Scientist: A cysteine, set in a helix among polar residues and leucines, marks this site on competence damage-inducible protein A from Candidatus Mesenet.

The target sequence is: MLDQDILNKALACYKKIKESNFKIAIAESCSGGLLSFLFTTAAGASTILDCAFVTYSNDSKSKILGVQEETLRNYGAVSKEVANEMACGALLRSNANIAVAITGIAGPGGGSSCKPVGLVYISCMLSKVNIDCKEYHFNYDDRNKIQVAAADAALDFILDRVENA

The starting minibinder, 71 residues long, is: RRARDIPHAEFAKMSEEEIKAYIRELAKELEAEITDEEVEELVRQRKKQTPSIFFKILLIVLREARERKKQ

This is the structural model for those sequences.
């Protein structure tokens, strides 16, 4: 399911991060580690990828990344608030200076009228004071297509943040 | 009690002077040399972010300040 276009995009992200002398940490939930894997497809990935966290459960988001239980309770795991705390936690727990976090609903279950299948938040923290979060609505019936779309959007977001740093 | 043990809800109740004092006390506790410009930026972040995000940003800033001192 990984076509050459997304692999080329991952390589472009790698090159831009390397040119900037940055290191990245990745926090994933619904994407299952796909974004992290994409970075490893670039030869020399160890020069820029510090670590990745696949915090699939709410408990792991809290215990590993320091997401507050109150934030999870008040906003749910699929929220701007939790995505931002995941990115900050990944940055704090790593040697990176960029962190990206993905949380969302890949389906086929888990959606509601307020938070439908395909809702994904991606947060990117560049430096200690520059955090931004985007909300995505991927309209696919297929769980794997939503996961790929989330990783692809994250690569675009990372590229944009690093180019405009 | 130590600065790092303060409940995050207390940050929202602190005056600007109290939050600056807290930032400097935590920096002292962690042996980080923080600049006035960094304190002012953290005060701006406290106004912009939730208490949880603010605290994580604060810890990141202090870690970088400590690493800067070690070179």
């Amino acid at each position: 399911m990984l076509d050459q276009d997304i692999l080329n995009k991952a390589l472009a992200c790698y090159k831009k991060i390397k040119e900037s002398n940055f290191k990245i940490a990745i926090a994933e939930s619904c994407s299952g580690g796909l974004l992290s894997f994409l970075f490893t497809t670039a030869a020399g990935a160890s020069t820029i990828l510090d670590c990745a966290f696949v915090t699939y459960s709410n408990d792991s988001k809290s215990k590993i990344l320091g997401v507050q239980e109150e934030t999870l309770r008040n906003y749910g795991a699929v929220s701007k608030e939790v995505a931002n705390e995941m990115a900050c936690g990944a940055l704090l727990r790593s040697n990176a200076n960029i962190a990206v976090a993905i949380t969302g609903i890949a389906g086929p279950g888990g959606g509601s009228s307020c938070k439908p299948v395909g809702l994904v938040y991606i947060s990117c923290m560049l430096s200690k004071v520059n955090i931004d979060c985007k909300e995505y609505h991927f309209n696919y019936d297929d769980r794997n297509k939503i996961q790929v779309a989330a990783a692809d959007a994250a690569l675009d977001f990372i590229l944009d943040r690093v180019e405009n740093a | 009690r130590r600065a790092r043990d303060i409940p995050h809800a207390e940050f929202a109740k602190m005056s600007e002077e109290e939050i600056k004092a807290y930032i400097r006390e935590l920096a002292k506790e962690l042996e980080a040399e923080i600049t006035d410009e960094e304190v002012e930026e953290l005060v701006r972040q406290r106004k912009k972010q939730t208490p949880s995000i603010f605290f994580k940003i604060l810890l990141i800033v202090l870690r970088e300040a400590r690493e800067r001192k070690k070179q």

How do they meet?

Colleague: Mostly through binder helix 4, which lies across the target's Glu85, Cys88 and Leu92, while helix 3 reaches its Val129. All structures and effects here are computed, and none is confirmed by experiment. Residues I number 66 or higher are the target's unless I say otherwise, and lower ones are the binder's.

Scientist: The first round makes L59I and E64D. Leu59 rests against target Leu92, and Glu64 forms a salt bridge with target Lys128. What happens?

Colleague: The pair is predicted to destabilize the complex, so the parent sequence, our best so far, stays. Both contacts survive, but Arg63 loses its hydrogen bond to the Ser94 backbone. The shorter acid or branched isoleucine may shift the helix.

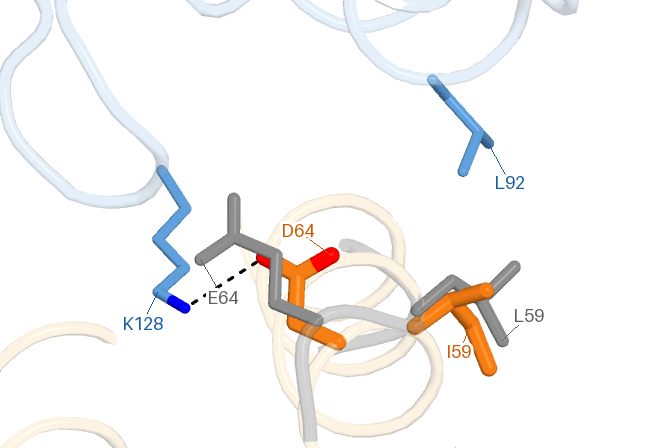
E64D and L59I beside Leu92 and Lys128, with old side chains gray, new ones orange and target residues blue. These views use one predicted model apiece and draw its polar contacts as dashes; the text counts only contacts that most of the models share.

Scientist: What about H8L with I53T? His8 grazes target Gln68, and Ile53 lies against Asn84, Glu85 and Cys88.

Colleague: Together they are predicted to stabilize the complex, and both enter the parent sequence. Leu8 settles against Gln68, while Thr53 makes only light contact. Thr50 gains contact with Glu81, though the Glu64 salt bridge goes. Either better packing at 8 or a smaller, polar residue at 53 could be responsible.

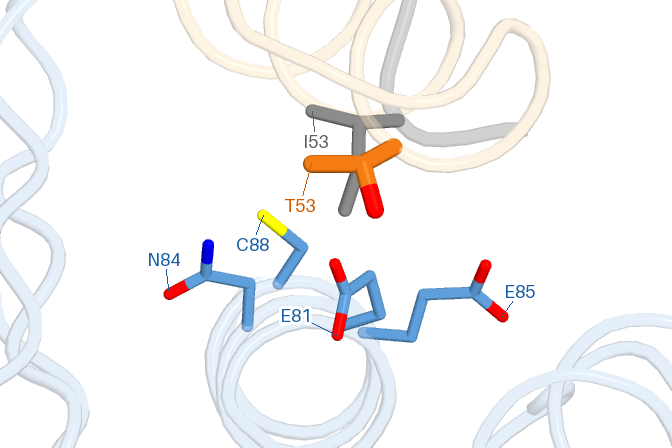
I53T with target Glu81, Asn84, Glu85 and Cys88.

Scientist: Next come S52L and T53D. Ser52 now contacts Gln68, and Thr53 skims Glu81, Asn84, Glu85 and Cys88.

Colleague: These are predicted to destabilize the complex greatly and are dropped. The binder cannot be placed reliably, so there are no new contacts to read. Aspartate near the target's glutamates would plausibly be repelled, and leucine may crowd the site.

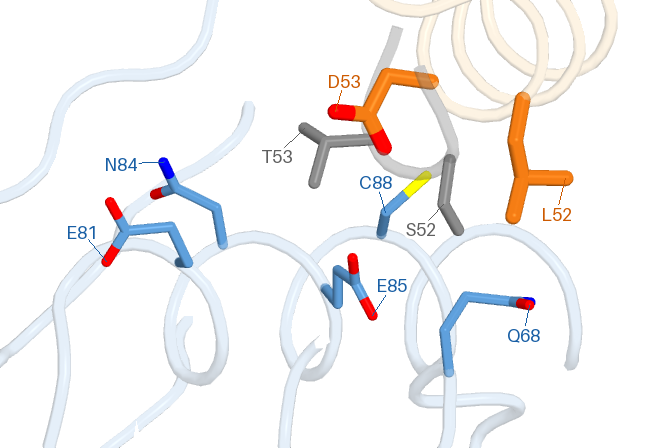
S52L and T53D with target Gln68, Glu81, Asn84, Glu85 and Cys88.

Scientist: And I57V alone, where Ile57 leans on target Met125?

Colleague: That mutation is predicted to stabilize the complex and is kept. Val57 touches both Met125 and Ile131, Glu64 hydrogen bonds to Ser127, and helix 3 trades Val129 for Asn130. Removing a methyl group seems to let the binder seat differently along this strand.

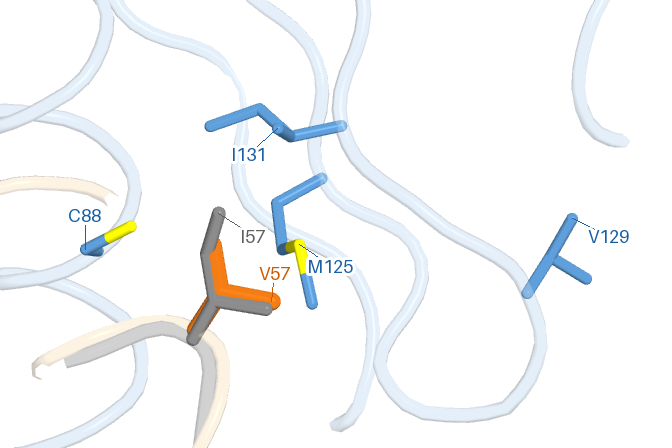
I57V with target Cys88, Met125, Val129 and Ile131.

Scientist: In the binder's loop, Gln49 hydrogen bonds to Asn84 and Thr50 touches Tyr75. How do Q49T and T50I fare?

Colleague: They are predicted to stabilize the complex, and both carry forward. Thr49 gives up that hydrogen bond, but Ile50 spreads over Thr71, Tyr75 and Glu81, and Thr53 now bonds to Glu85 through its side chain and backbone. The added nonpolar contact and these bonds probably outweigh the losses, which include Arg63's bonds to Ser94 and Ala96.

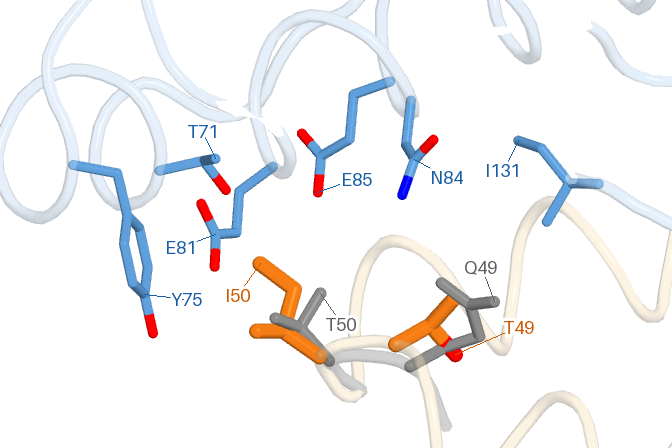
T50I and Q49T with target Thr71, Tyr75, Glu81, Asn84 and Glu85.

Scientist: Then T53V and K56R. Thr53 has those Glu85 bonds, while Lys56 bonds to the Gly66 backbone and lies along Glu85, Cys88 and Leu92.

Colleague: This round is predicted to destabilize the complex, so the parent sequence stands. Val53 touches Asn84 and Glu85 but has no hydroxyl to offer. Arg56 keeps Gly66 and Cys88 while losing Glu85 and Leu92. Either mutation could cost something by loosening the hold on Glu85.

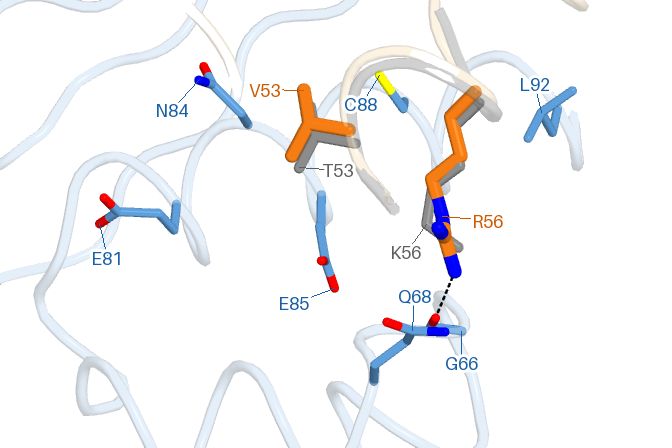
K56R and T53V with target Gly66, Asn84, Glu85, Cys88 and Leu92.

Scientist: What of F11L with V61Y? Phe11 has no lasting contact with the target, and Val61 only brushes Met125 and Ser127.

Colleague: Predicted stability is essentially unchanged, and neither is adopted. Leu11 stays off the target, while Tyr61 meets Met125 and bonds to the Val129 backbone. Glu41 loses its packing against Asn130, which may offset those gains.

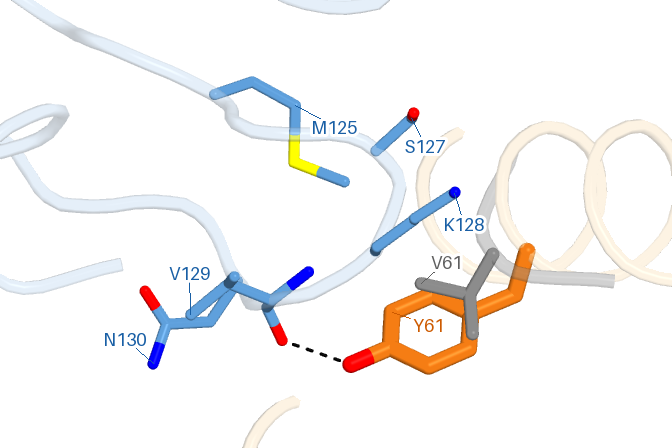
V61Y with target Met125, Ser127, Val129 and Asn130.

Scientist: Now K20R and V57A. Lys20 makes no consistent target contact, and Val57 sits against Met125 and Ile131.

Colleague: The combination is predicted to destabilize the complex and is set aside. Arg20 also finds no partner. Ala57 keeps Met125 but loses Ile131, and the backbone bond from Thr53 to Glu85 disappears. Alanine is probably too short, though its effect is not isolated.

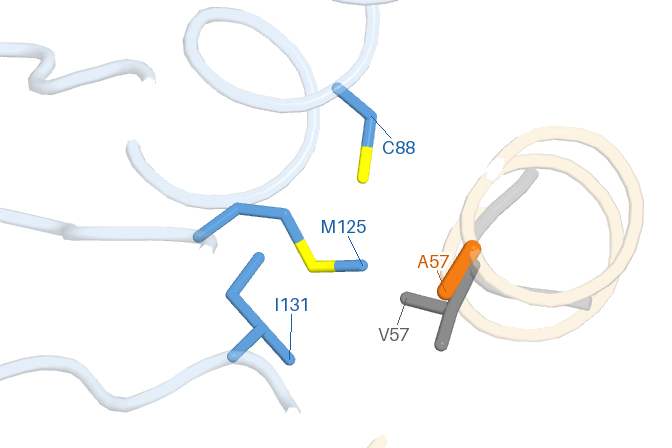
V57A with target Cys88, Met125 and Ile131.

Scientist: How about V61L and R63K? Val61 still skims Met125 and Ser127, and Arg63 bonds to the Leu91 backbone.

Colleague: A large destabilization is predicted, so neither stays. Leu61 reaches Val129, and Lys63 bonds to the Ser94 backbone instead. Glu41 and Gln45 both let go of Asn130, with Gln45 turning to Val129, which suggests that helix 3 is displaced.

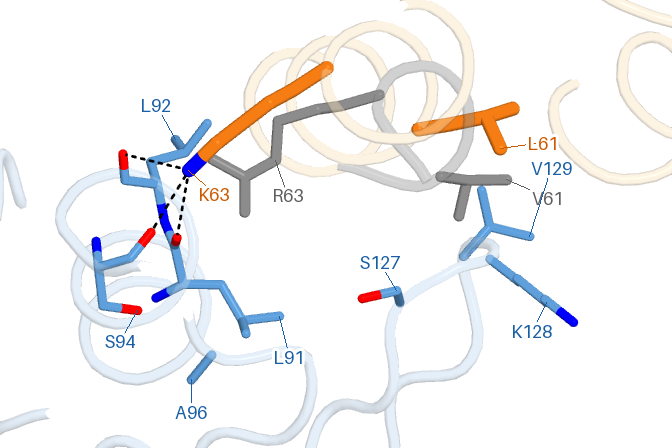
R63K and V61L with target Leu91, Ser94, Ser127 and Val129.

Scientist: Take I50D with V61I. Ile50 covers Thr71, Tyr75 and Glu81, and Val61 has the same light contacts.

Colleague: They are predicted to destabilize the complex severely and are discarded. No dependable binding arrangement emerges. I suspect the swap of a nonpolar group for a negative charge beside Glu81, but extra bulk at 61 may contribute.

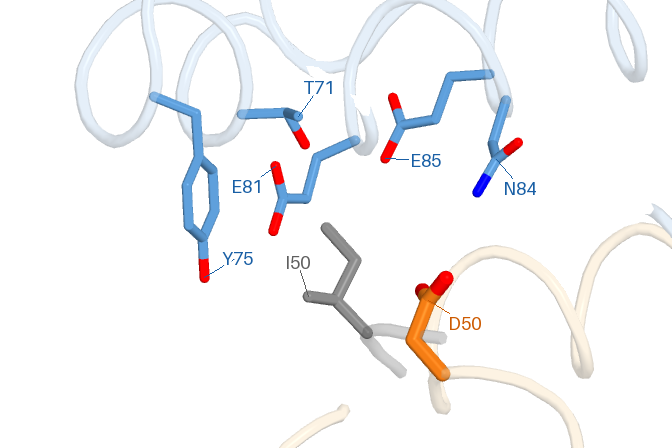
I50D with target Thr71, Tyr75, Glu81 and Glu85.

Scientist: F11L returns, with I60V. Phe11 is still off the interface, whereas Ile60 nestles among Cys88, Leu91, Leu92, Met125 and Ser127.

Colleague: This pairing is predicted to stabilize the complex, and both join the parent sequence. Val60 keeps the same neighbours, Ser52 gains contact with Gln68, Thr53 packs against Glu85, and Arg63 regains Ser94. Leu11 makes no steady contact, so a closer fit around valine is plausible, although an effect on the binder's fold cannot be excluded.

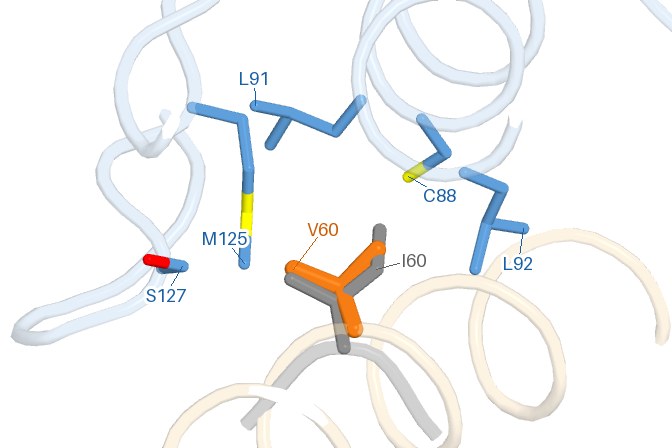
I60V with target Cys88, Leu91, Leu92, Met125 and Ser127.

Scientist: What do I50R and E64N do? Ile50 occupies its patch by Tyr75, and Glu64 has a hydrogen bond to Ser127 and a salt bridge to Lys128.

Colleague: They are predicted to destabilize the complex sharply and are not kept. The binder's placement becomes uncertain. Asparagine cannot form the salt bridge, and arginine may fit the Tyr75 patch poorly despite the nearby glutamates.

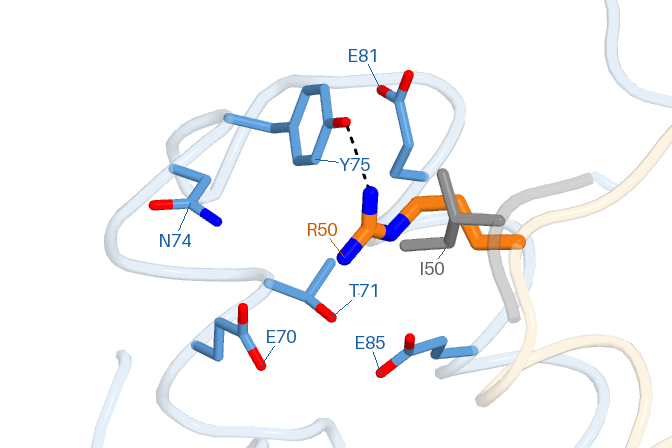
I50R with target Glu70, Thr71, Tyr75, Glu81 and Glu85.

Scientist: Next, T49Q and V61Y. Thr49 just grazes Asn84, as Val61 does Met125 and Ser127.

Colleague: The prediction is a strongly destabilized complex, so the parent sequence holds. Gln49 recovers its Asn84 bond and Tyr61 contacts Met125, but Glu41 loses Asn130 and Gln45 loses its bond to the Ile131 backbone. The local gains seem to come at the expense of helix 3.

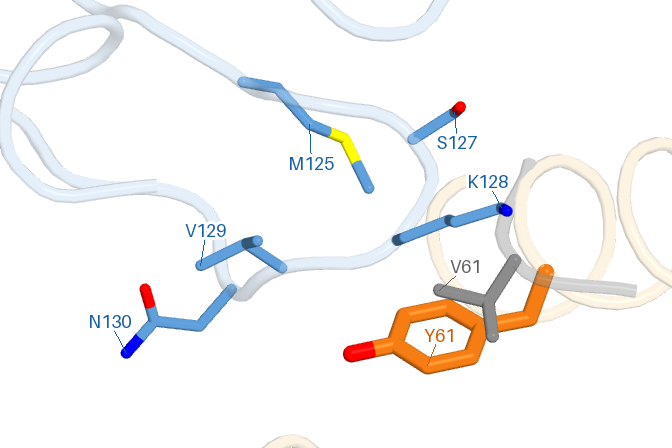
V61Y with target Met125, Ser127, Lys128, Val129 and Asn130.

Scientist: And V61Y by itself, replacing that same lightly engaged valine?

Colleague: Alone it is predicted to destabilize the complex, and valine stays. Tyr61 bonds to the Val129 backbone, yet Glu41 again loses its packing against Asn130. The ring may disturb helix 3, at a cost that depends on context, since its earlier pairing with F11L is neutral.

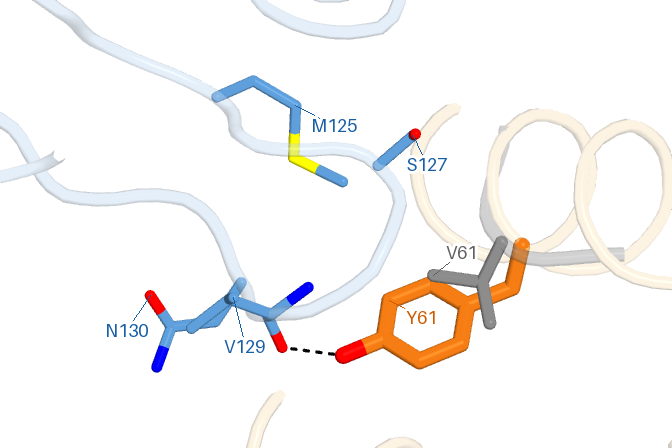
V61Y beside target Met125, Ser127, Val129 and Asn130.

Scientist: What about R63K alone? Arg63 now bonds to the backbones of Leu91, Ser94 and Ala96.

Colleague: It is predicted to leave the complex about as stable, and the parent sequence keeps arginine. Lys63 loses Ala96 but holds Leu91 and Ser94. Either long, positive side chain can apparently serve these backbone carbonyls.

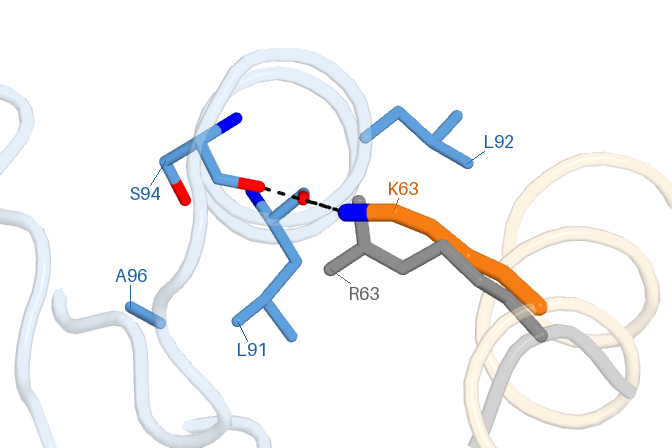
R63K with target Leu91, Leu92, Ser94 and Ala96.

Scientist: And T49Q alone, given how little Thr49 touches Asn84?

Colleague: That is predicted to destabilize the complex, so threonine remains. Gln49 bonds to Asn84, but Gln45 loses its Ile131 bond, Glu41 its Asn130 packing and Thr53 its Asn84 contact. The binder's Arg68 also comes near the like-charged target Lys128. The longer side chain probably shifts the binder to make its bond.

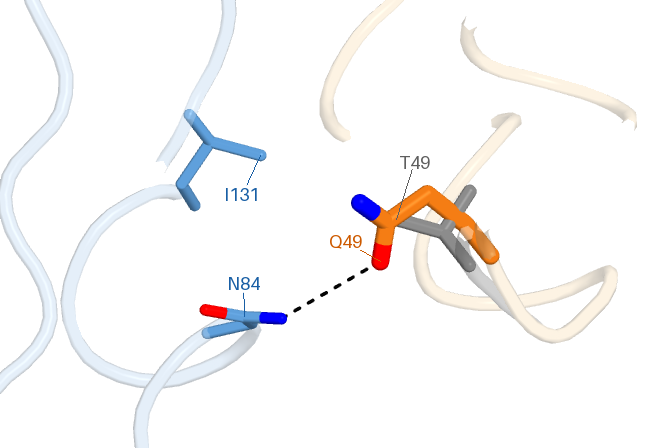
T49Q with target Asn84 and Ile131.

Scientist: Suppose T49Q and R63K come together, replacing the light Asn84 contact and arginine's bonds to Leu91, Ser94 and Ala96.

Colleague: They are predicted to destabilize the complex greatly, more than either alone, and are dropped. With no trustworthy placement, contacts cannot explain why. Perhaps lysine suffices only while the rest of the interface is well seated.

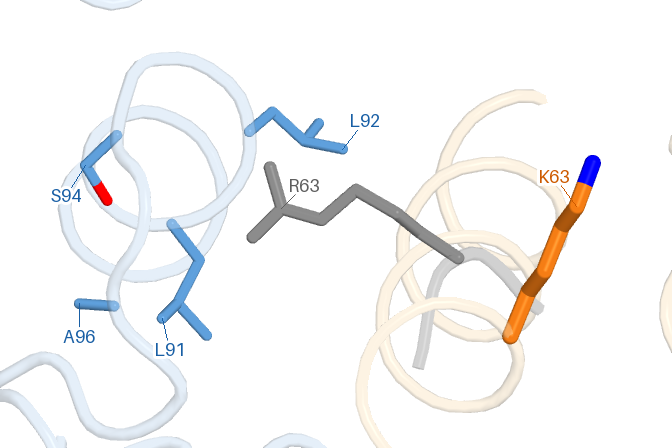
R63K, laid onto the parent sequence's pose, with target Leu91, Leu92, Ser94 and Ala96.

Scientist: Then K48T and V57W. Lys48 brushes target Lys80, and Val57 rests on Ile131.

Colleague: Here the mutations are predicted to destabilize the complex heavily, and neither is retained. Thr48 has no regular partner. Trp57 spreads across Met125, Ser127, Val129, Asn130 and Ile131, but Glu41's packing against Asn130 and Gln45's bond to Ile131 vanish. The large ring may wedge helix 3 away.

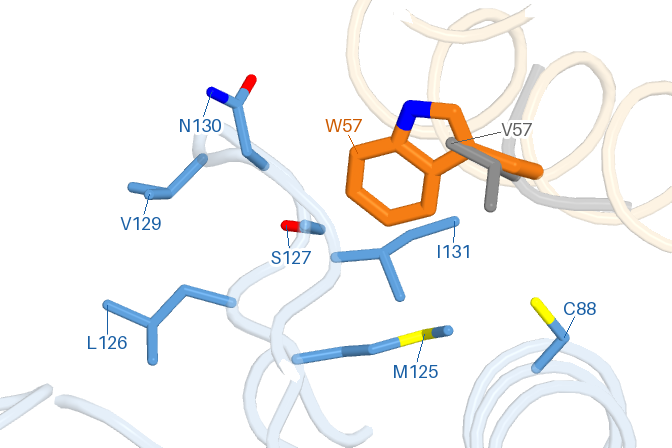
V57W with target Met125, Ser127, Val129, Asn130 and Ile131.

Scientist: Which design comes out best overall?

Colleague: The one carrying H8L, F11L, Q49T, T50I, I53T, I57V and I60V. It is predicted to form a far more stable complex than the starting design, with a confidently modelled interface.

Its sequence is: RRARDIPLAELAKMSEEEIKAYIRELAKELEAEITDEEVEELVRQRKKTIPSTFFKVLLVVLREARERKKQ

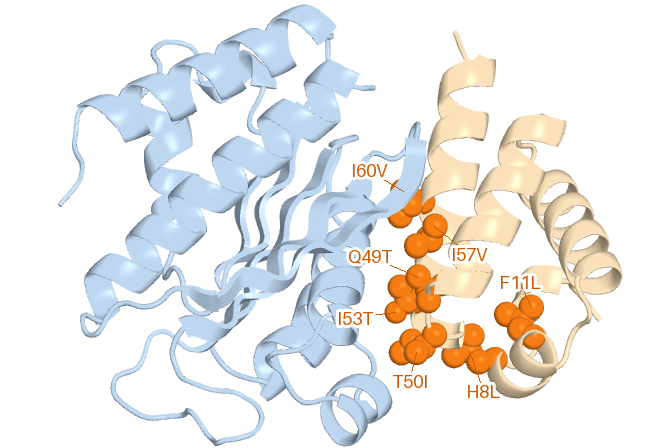
The whole final complex, with the target pale blue, the binder pale orange and side chains that differ from the start as orange spheres.

Scientist: So what does this target want from a binder?

Colleague: The predictions favor compact nonpolar side chains at the centre: binder Val60 against the patch around target Cys88, and Val57 against Ile131. At one end they favor Ile50 on Tyr75, small hydroxyl residues at 52 and 53 bonding to Glu85, and Lys56 reaching the Gly66 backbone. At the other they favor a positive donor at 63, most safely arginine, and Glu64 beside Ser127 and Lys128. Short residues at 49 and 61 seem to let Glu41 and Gln45 hold Asn130 and Ile131.

The predictions disfavor designs with aspartate at 50 or 53 near the target's glutamates, arginine at 50, or alanine or tryptophan at 57, though each of those comes with a second mutation. They also argue against glutamine at 49 and tyrosine at 61, where a new hydrogen bond comes at the price of contacts elsewhere.